Interviewer: The target is a DUF2846 domain-containing protein from Haliscomenobacter, possibly just one domain of it.

Target sequence: MLKYSFFVGLLLLFSAGENAEKATFVLYRGREFLGHAYEIKFNNHLVATIETNSFIEVVITPGKINIEASAFRGTKKTLTVTAEAGQVYFVKAYEEIDFWDHYLVMHLMDAEKAKKEVKKCLEIKVAKQPD

The starting design is a 73-residue minibinder: MLTVEEKKEKFLKLGLTEEEFNQVLAAKNIEEFRHIMQALMNKVAEEWTDEEYAEAVALYEAMEKFMEERLSQ

The predicted pose of the binder on its target:
């Protein structure tokens, strides 16, 4: 009885066990001059609108993950990652601007470098995580 | 009111170059100025402090006004 009660309490305190079956993405933007806001979708599920100098944390079922970034009337860009269970992926995003268009370019980052950069960013809470 | 040389000095302090400043001044219209300025500022913006960002915004506004007057001739 007491051992099961302690185990359940410990499991509730360390809910990270559920993340072992999922993949985690940390998508972030560094500081940008007059940067636009972008809608971010994971497998066609809108997770957030990301602004300059911000990050989001997305927990999603492993497999083929399509990350889409779009601005109102802007070009859509996609990054595709084959994600594995229990892994954490860092995605750095930055705005490219030309005369006719602006769009968000995304790429995978080394985790140690990304963690240092993410510390500078403001977290945007994802209201509903994708499946 | 900042002179052109004072604008250039502030531009350089933000981490940009004299060649880039000349590129901005060579803009053919205000839309081109805005695109060039934003692209150049974005090359260095990630390294800025909050104070430097505020200075960059102030400089951009001053240069926009200057370019609007110059290009309206």
């Amino acid at each position: 009885m007491l051992k099961y009660s302690f185990f359940v309490g410990l499991l509730l305190l360390f809910s990270a066990g559920e993340n072992a079956e999922k993949a985690t993405f940390v998508l972030y933007r560094g500081r940008e001059f007059l940067g636009h806001a972008y809608e971010i979708k994971f497998n066609n599920h809108l997770v957030a609108t990301i602004e300059t100098n911000s990050f989001i944390e997305v927990v999603i079922t492993p497999g083929k993950i399509n990350i889409e970034a779009s601005a109102f009337r802007g070009t859509k860009k996609t990054l595709t990652v084959t994600a594995e269970a229990g892994q954490v992926y860092f995605v750095k995003a930055y705005e490219e601007i030309d005369f006719w268009d602006h769009y968000l370019v995304m790429h995978l980052m080394d985790a140690e470098k990304a963690k240092k950069e993410v510390k500078k960013c403001l977290e945007i809470k994802v209201a509903k995580q994708p499946d | 009111m900042l002179t052109v040389e004072e604008k250039k000095e502030k531009f350089l302090k933000l981490g940009l170059t004299e060649e880039e400043f000349n590129q901005v001044l060579a803009a053919k219209n205000i839309e081109e100025f805005r695109h060039i300025m934003q692209a150049l500022m974005n090359k260095v913006a990630e390294e800025w402090t909050d104070e430097e960002y505020a200075e960059a915004v102030a400089l951009y506004e001053a240069m926009e006004k200057f370019m609007e007057e110059r290009l309206s001739q």

How does it sit?

Designer: Its third and fourth helices meet a target loop running from Gly30 to Gly35. The binder's Met41, Trp48, Tyr53, Ala56 and Tyr60 gather around the target's Phe33, while the third helix also reaches the target's Ile97 and Phe99. All structures and binding effects here are computed, not measured.

Interviewer: Is a mutant with A45L, E46K, D50E and Y60R tolerated without loss of affinity?

Designer: No, predicted affinity falls sharply, and no reliable complex emerges. The binder's Glu46 forms a salt bridge with the target's Lys92, so lysine there probably turns attraction into repulsion. Arginine at 60 also puts a charge against the target's hydrophobic Phe33 and Leu34. With four mutations together, the blame is uncertain.

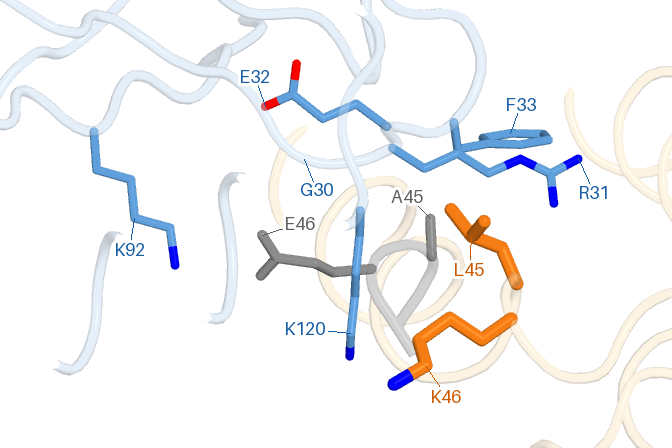
A45L and E46K beside target Gly30 to Phe33, Lys92 and Lys120, with old side chains gray, new ones orange and target residues blue. Throughout, dashed lines are the polar contacts of just the one model drawn; the text follows the consensus of the predictions, so the two can differ.

Interviewer: Up, down or flat: how do M1S, E9A, H35Y and A62S together affect binding?

Designer: Up, in the prediction. On the third helix, His35 touches only the target's Phe99, whereas tyrosine lies against Ile97, Asp98 and Phe99. The larger ring plausibly covers more of that partly hydrophobic patch. The other three positions make no lasting target contact, so tyrosine is the likeliest cause, though it isn't isolated. This mutant becomes the template, the design that further mutations build on.

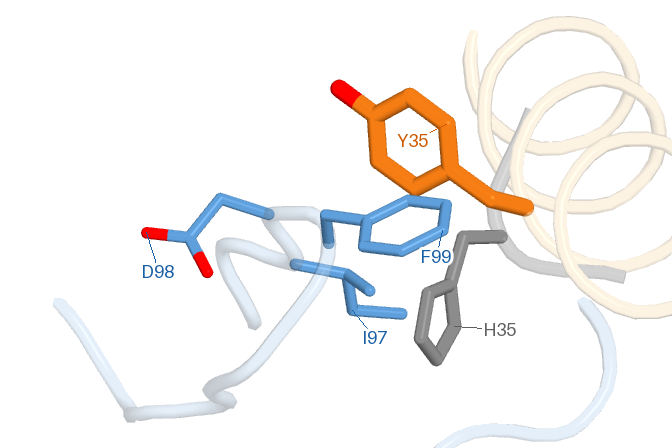
H35Y with target Ile97, Asp98 and Phe99.

Interviewer: Does A45W bind more tightly than the template?

Designer: No, predicted binding is far weaker. Ala45, on the third helix, rests against the target's Glu32, and with tryptophan the binder finds no convincing placement. I infer that a spot suited to a methyl group cannot take a bulky double ring.

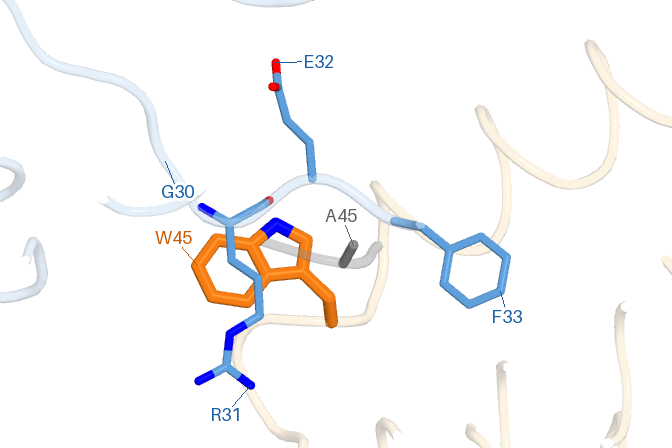
A45W with target Gly30, Arg31, Glu32 and Phe33.

Interviewer: Are K10R, L16V, M41A and Y53D tolerated together?

Designer: No, the computed loss of affinity is large, with no dependable pose. The binder's Lys10 and Leu16 lie outside the interface, but Met41 and Tyr53 both touch the target's Phe33. Tyr53 also leans on the target's Arg31 and hydrogen-bonds to the Leu34 backbone. Shortening both side chains probably strips away much of the pocket around Phe33.

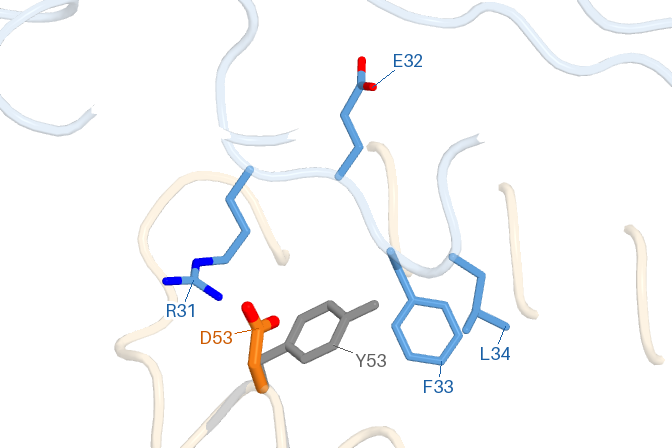
Y53D laid onto the template's pose, with target Arg31, Glu32, Phe33 and Leu34.

Interviewer: Up, down or flat for E31L, E32L, Q38S and M41F?

Designer: Far down, as modelled, and the binding mode is unresolved. The binder's Gln38 hydrogen-bonds to the backbone of target Phe33 and Leu34, which serine may be too short to reach. A rigid phenylalanine replacing Met41 could also crowd Phe33. The binder's Glu31 and Glu32 have little target contact to lose, but this mutant can't separate the effects.

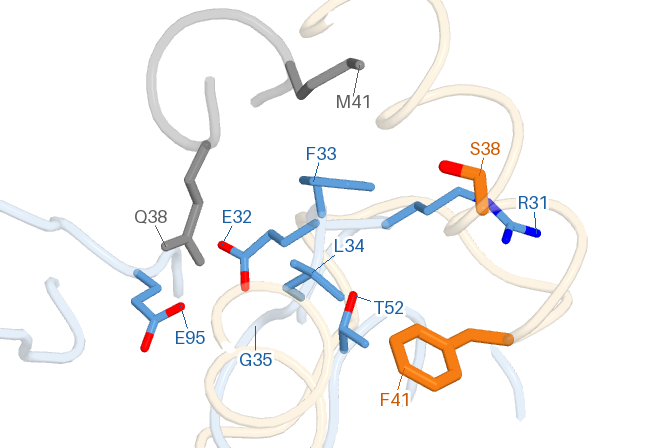
Q38S and M41F laid onto the template's pose, with target Arg31 to Gly35, Thr52 and Glu95.

Interviewer: Does combining N42Y, A45W, Y53W and A56L give tighter binding?

Designer: No, binding is expected to be much weaker, with no trustworthy complex. All four mutations enlarge side chains facing the target loop, and N42Y removes an amide that hydrogen-bonds to the Phe33 backbone. Crowding is plausible, but A45W does comparable damage alone, so we learn little about the others.

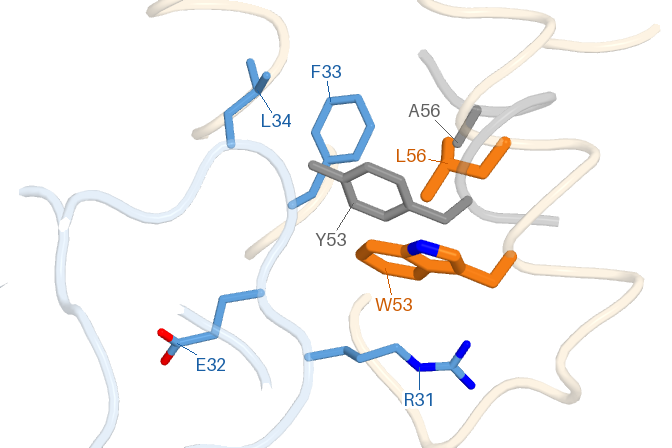
Y53W and A56L with target Arg31, Glu32, Phe33 and Leu34.

Interviewer: Is V57L tolerated?

Designer: Yes, and predicted affinity even improves. Val57, on the fourth helix, only grazes the target's Phe33, while leucine reaches far enough to settle against it. The extra carbon probably fills a gap beside the ring, and leucine also suits helices better than valine. Leu57 joins the template.

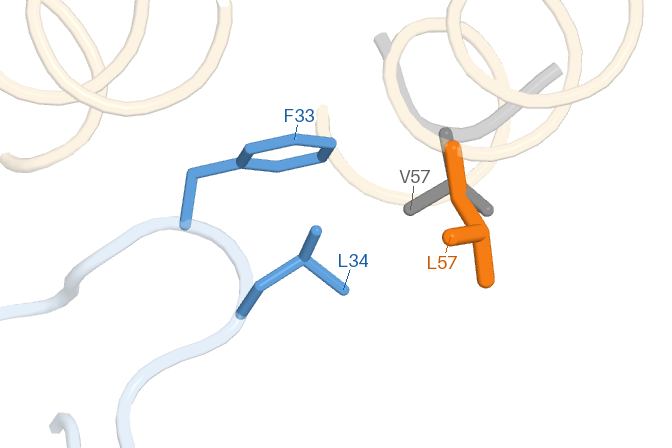
V57L with target Phe33 and Leu34.

Interviewer: Up, down or flat for M41L?

Designer: Flat, by prediction. Methionine and leucine both press against the target's Phe33 from the third helix, so either medium-sized hydrophobic side chain seems to serve. The template keeps Met41.

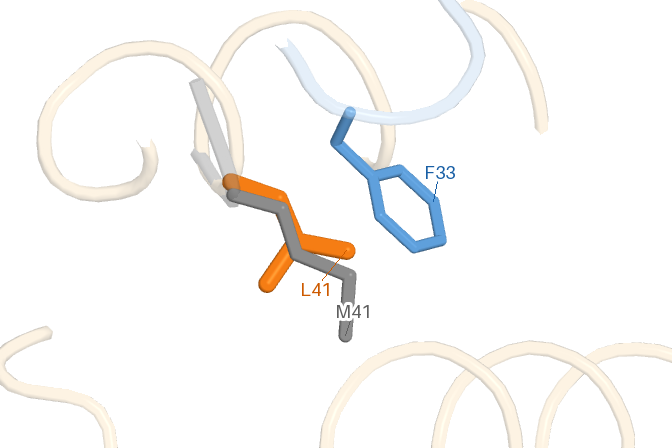
M41L with target Phe33.

Interviewer: Does E31Q bind more tightly than the template?

Designer: No, computed binding is essentially unchanged. The binder's Glu31 just brushes the target's Phe99, and glutamine makes no persistent contact. Neither that touch nor the negative charge appears to matter much, and Glu31 stays.

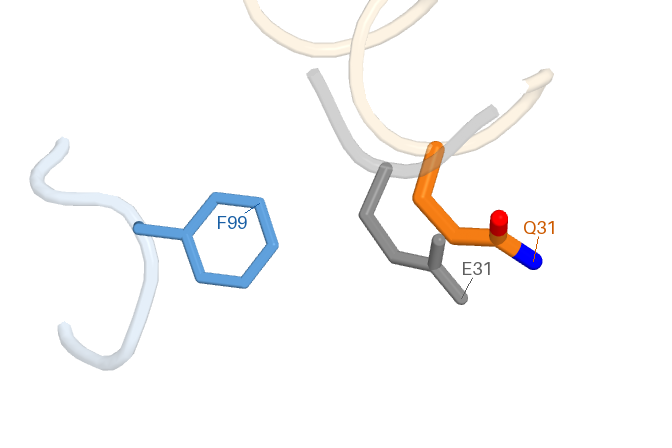
E31Q with target Phe99.

Interviewer: Is K13A tolerated?

Designer: Yes, with predicted affinity about the same. Position 13 is on the first helix, where neither lysine nor alanine engages the target. The mutation isn't carried forward.

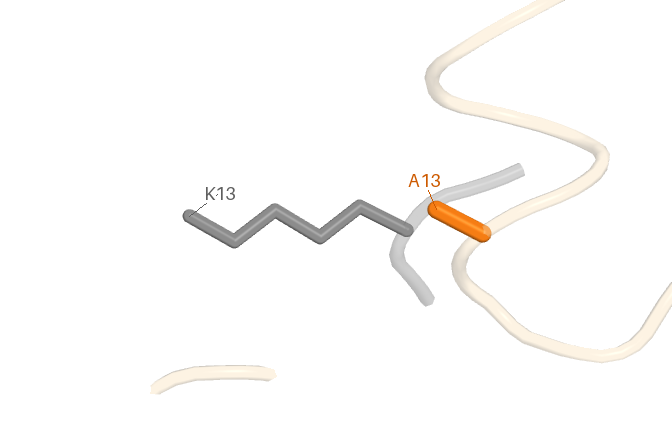
K13A, with no target residue close enough to draw.

Interviewer: Up, down or flat for L25M?

Designer: Flat in the model. This exchanges similar hydrophobic residues on the second helix, and neither holds any contact with the target. The template retains Leu25.

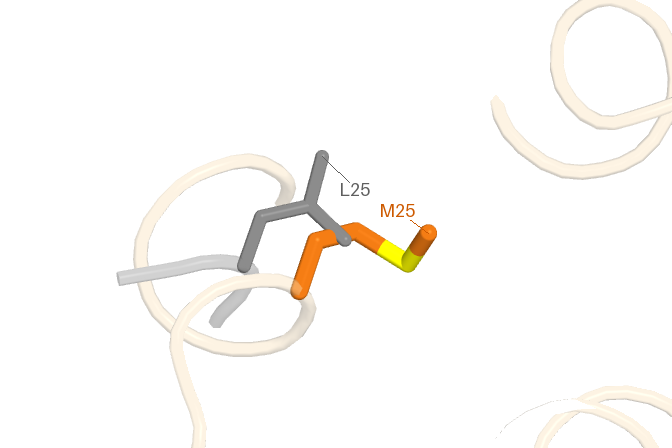
L25M, with no target residue near enough to show.

Interviewer: Does E31L on its own bind more tightly?

Designer: No, expected binding hardly moves, so it isn't adopted. Leucine skims the target's Phe99 much as glutamate does, apparently too lightly for its hydrophobicity to pay off. That suggests the large predicted loss in the earlier mutant containing E31L comes from the accompanying mutations.

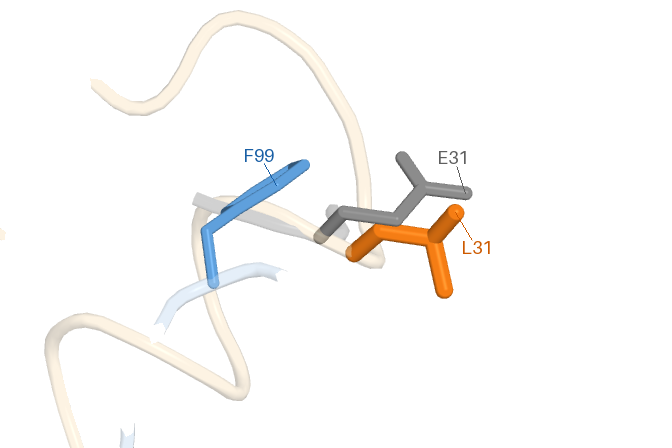
E31L with target Phe99.

Interviewer: Are E31V, Q38Y, N42M and E47D tolerated together?

Designer: No, modelled affinity drops steeply. Tyr38 touches the target's Phe33 and Ile97, and Met42 its Glu32 and Phe33, but the hydrogen bonds from Gln38 and Asn42 to the loop backbone are gone. The binder's Ala45 gains contact with Phe33, while Ala56 loses it and Tyr35 leaves the target's Asp98. Positions 31 and 47 have marginal contact at most, before or after. My inference is that nonpolar contact cannot replace amides that satisfy the loop's polar backbone.

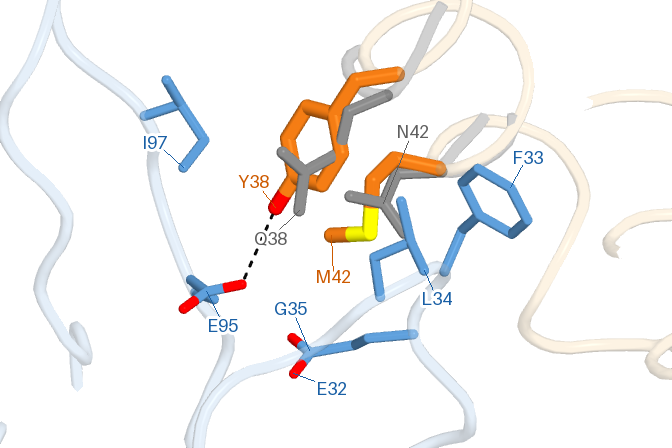
Q38Y and N42M with target Glu32 to Gly35, Glu95 and Ile97.

Interviewer: Up, down or flat for A45W, now that the template carries Leu57?

Designer: Far down again, in the prediction. Alanine still nestles against the target's Glu32, and tryptophan again leaves no credible pose. Leu57 evidently does nothing to relieve the presumed crowding.

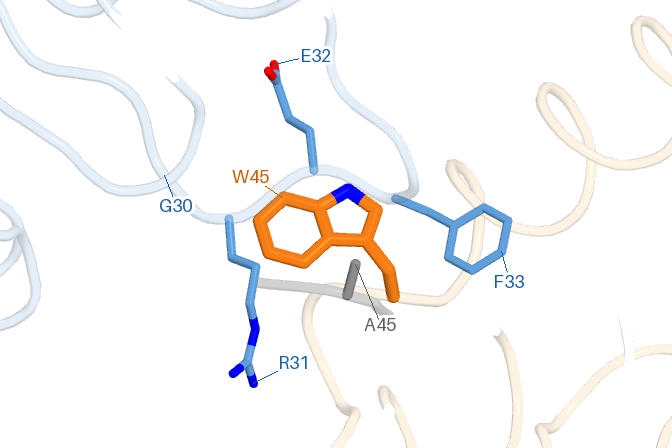
A45W with target Gly30 through Phe33.

Interviewer: Does A39V bind more tightly than the template?

Designer: Yes, it is predicted to bind more tightly. Position 39 is on the third helix, next to the binder's Gln38, but neither alanine nor valine makes steady contact with the target. The contacts therefore don't explain the gain. Val39 goes into the template.

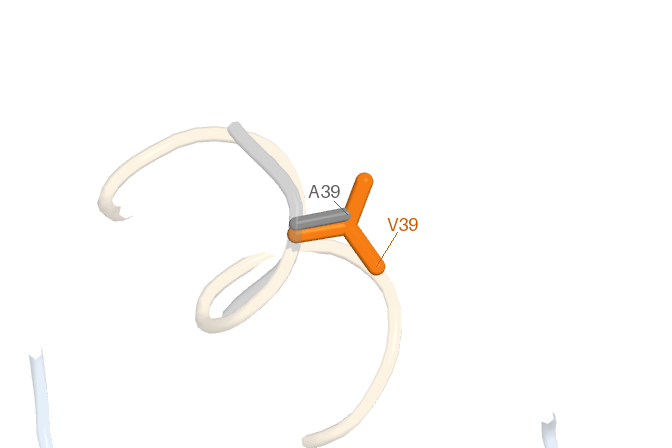
A39V, with no target residue within drawing distance.

Interviewer: Is a mutant with A45L, D50G, Y53N and L57F tolerated?

Designer: No, predicted affinity is far lower. Gly50 loses aspartate's salt bridge with the target's Arg31. Asn53 scarcely reaches that arginine and gives up tyrosine's hold on Phe33 and Leu34. The binder's Glu46, though unchanged, loses its Gly30 contact, its backbone hydrogen bond with Arg31 and its salt bridge with Lys92. There are new contacts, from Leu45 to the target's Arg31, Phe57 to Leu34 and the binder's Glu32 to Phe99, but they apparently can't make up for the lost anchors. No single mutation can be blamed.

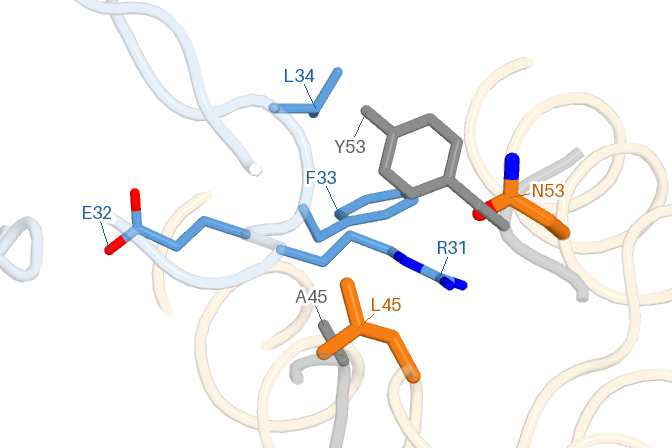
A45L and Y53N with target Arg31, Glu32, Phe33 and Leu34.

Interviewer: Which design is best overall?

Designer: The template carrying M1S, E9A, H35Y, A39V, V57L and A62S. It is predicted to bind far better than the starting design, and its modelled interface is confident.

Final sequence: SLTVEEKKAKFLKLGLTEEEFNQVLAAKNIEEFRYIMQVLMNKVAEEWTDEEYAEALALYESMEKFMEERLSQ

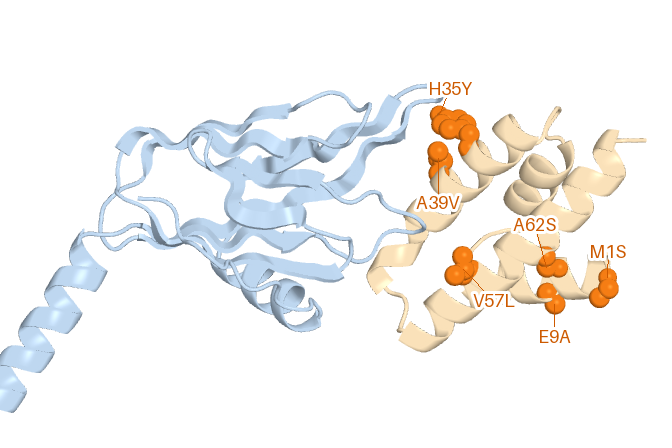
The whole final complex, with the target pale blue, the binder pale orange and side chains that differ from the start as orange spheres.

Interviewer: What does this target want from a binder?

Designer: The predictions favor a snug hydrophobic pocket for the target's Phe33: methionine or leucine at 41, leucine at 57, alanine at 56, and the aromatic Trp48, Tyr53 and Tyr60. They also favor Tyr35 across the target's Ile97 to Phe99, and Val39 for unexplained reasons.

Around the pocket, they favor hydrogen bonds to the loop backbone, from the amides of Gln38 and Asn42, from Tyr53, and from the main chain at 46 and 48. Acidic residues meet the target's positive charges, with Glu46 pairing with Lys92, Glu47 with Lys120 and Asp50 with Arg31. Support for most of these comes from the modelled contacts and combined mutants, so their individual worth is uncertain.

The clearest thing to avoid is tryptophan at 45, where alanine fits. The predictions also disfavor combinations that shrink Tyr53, replace the amides or remove the salt bridges, while the substitutions tried singly at 13, 25 and 31 make little difference.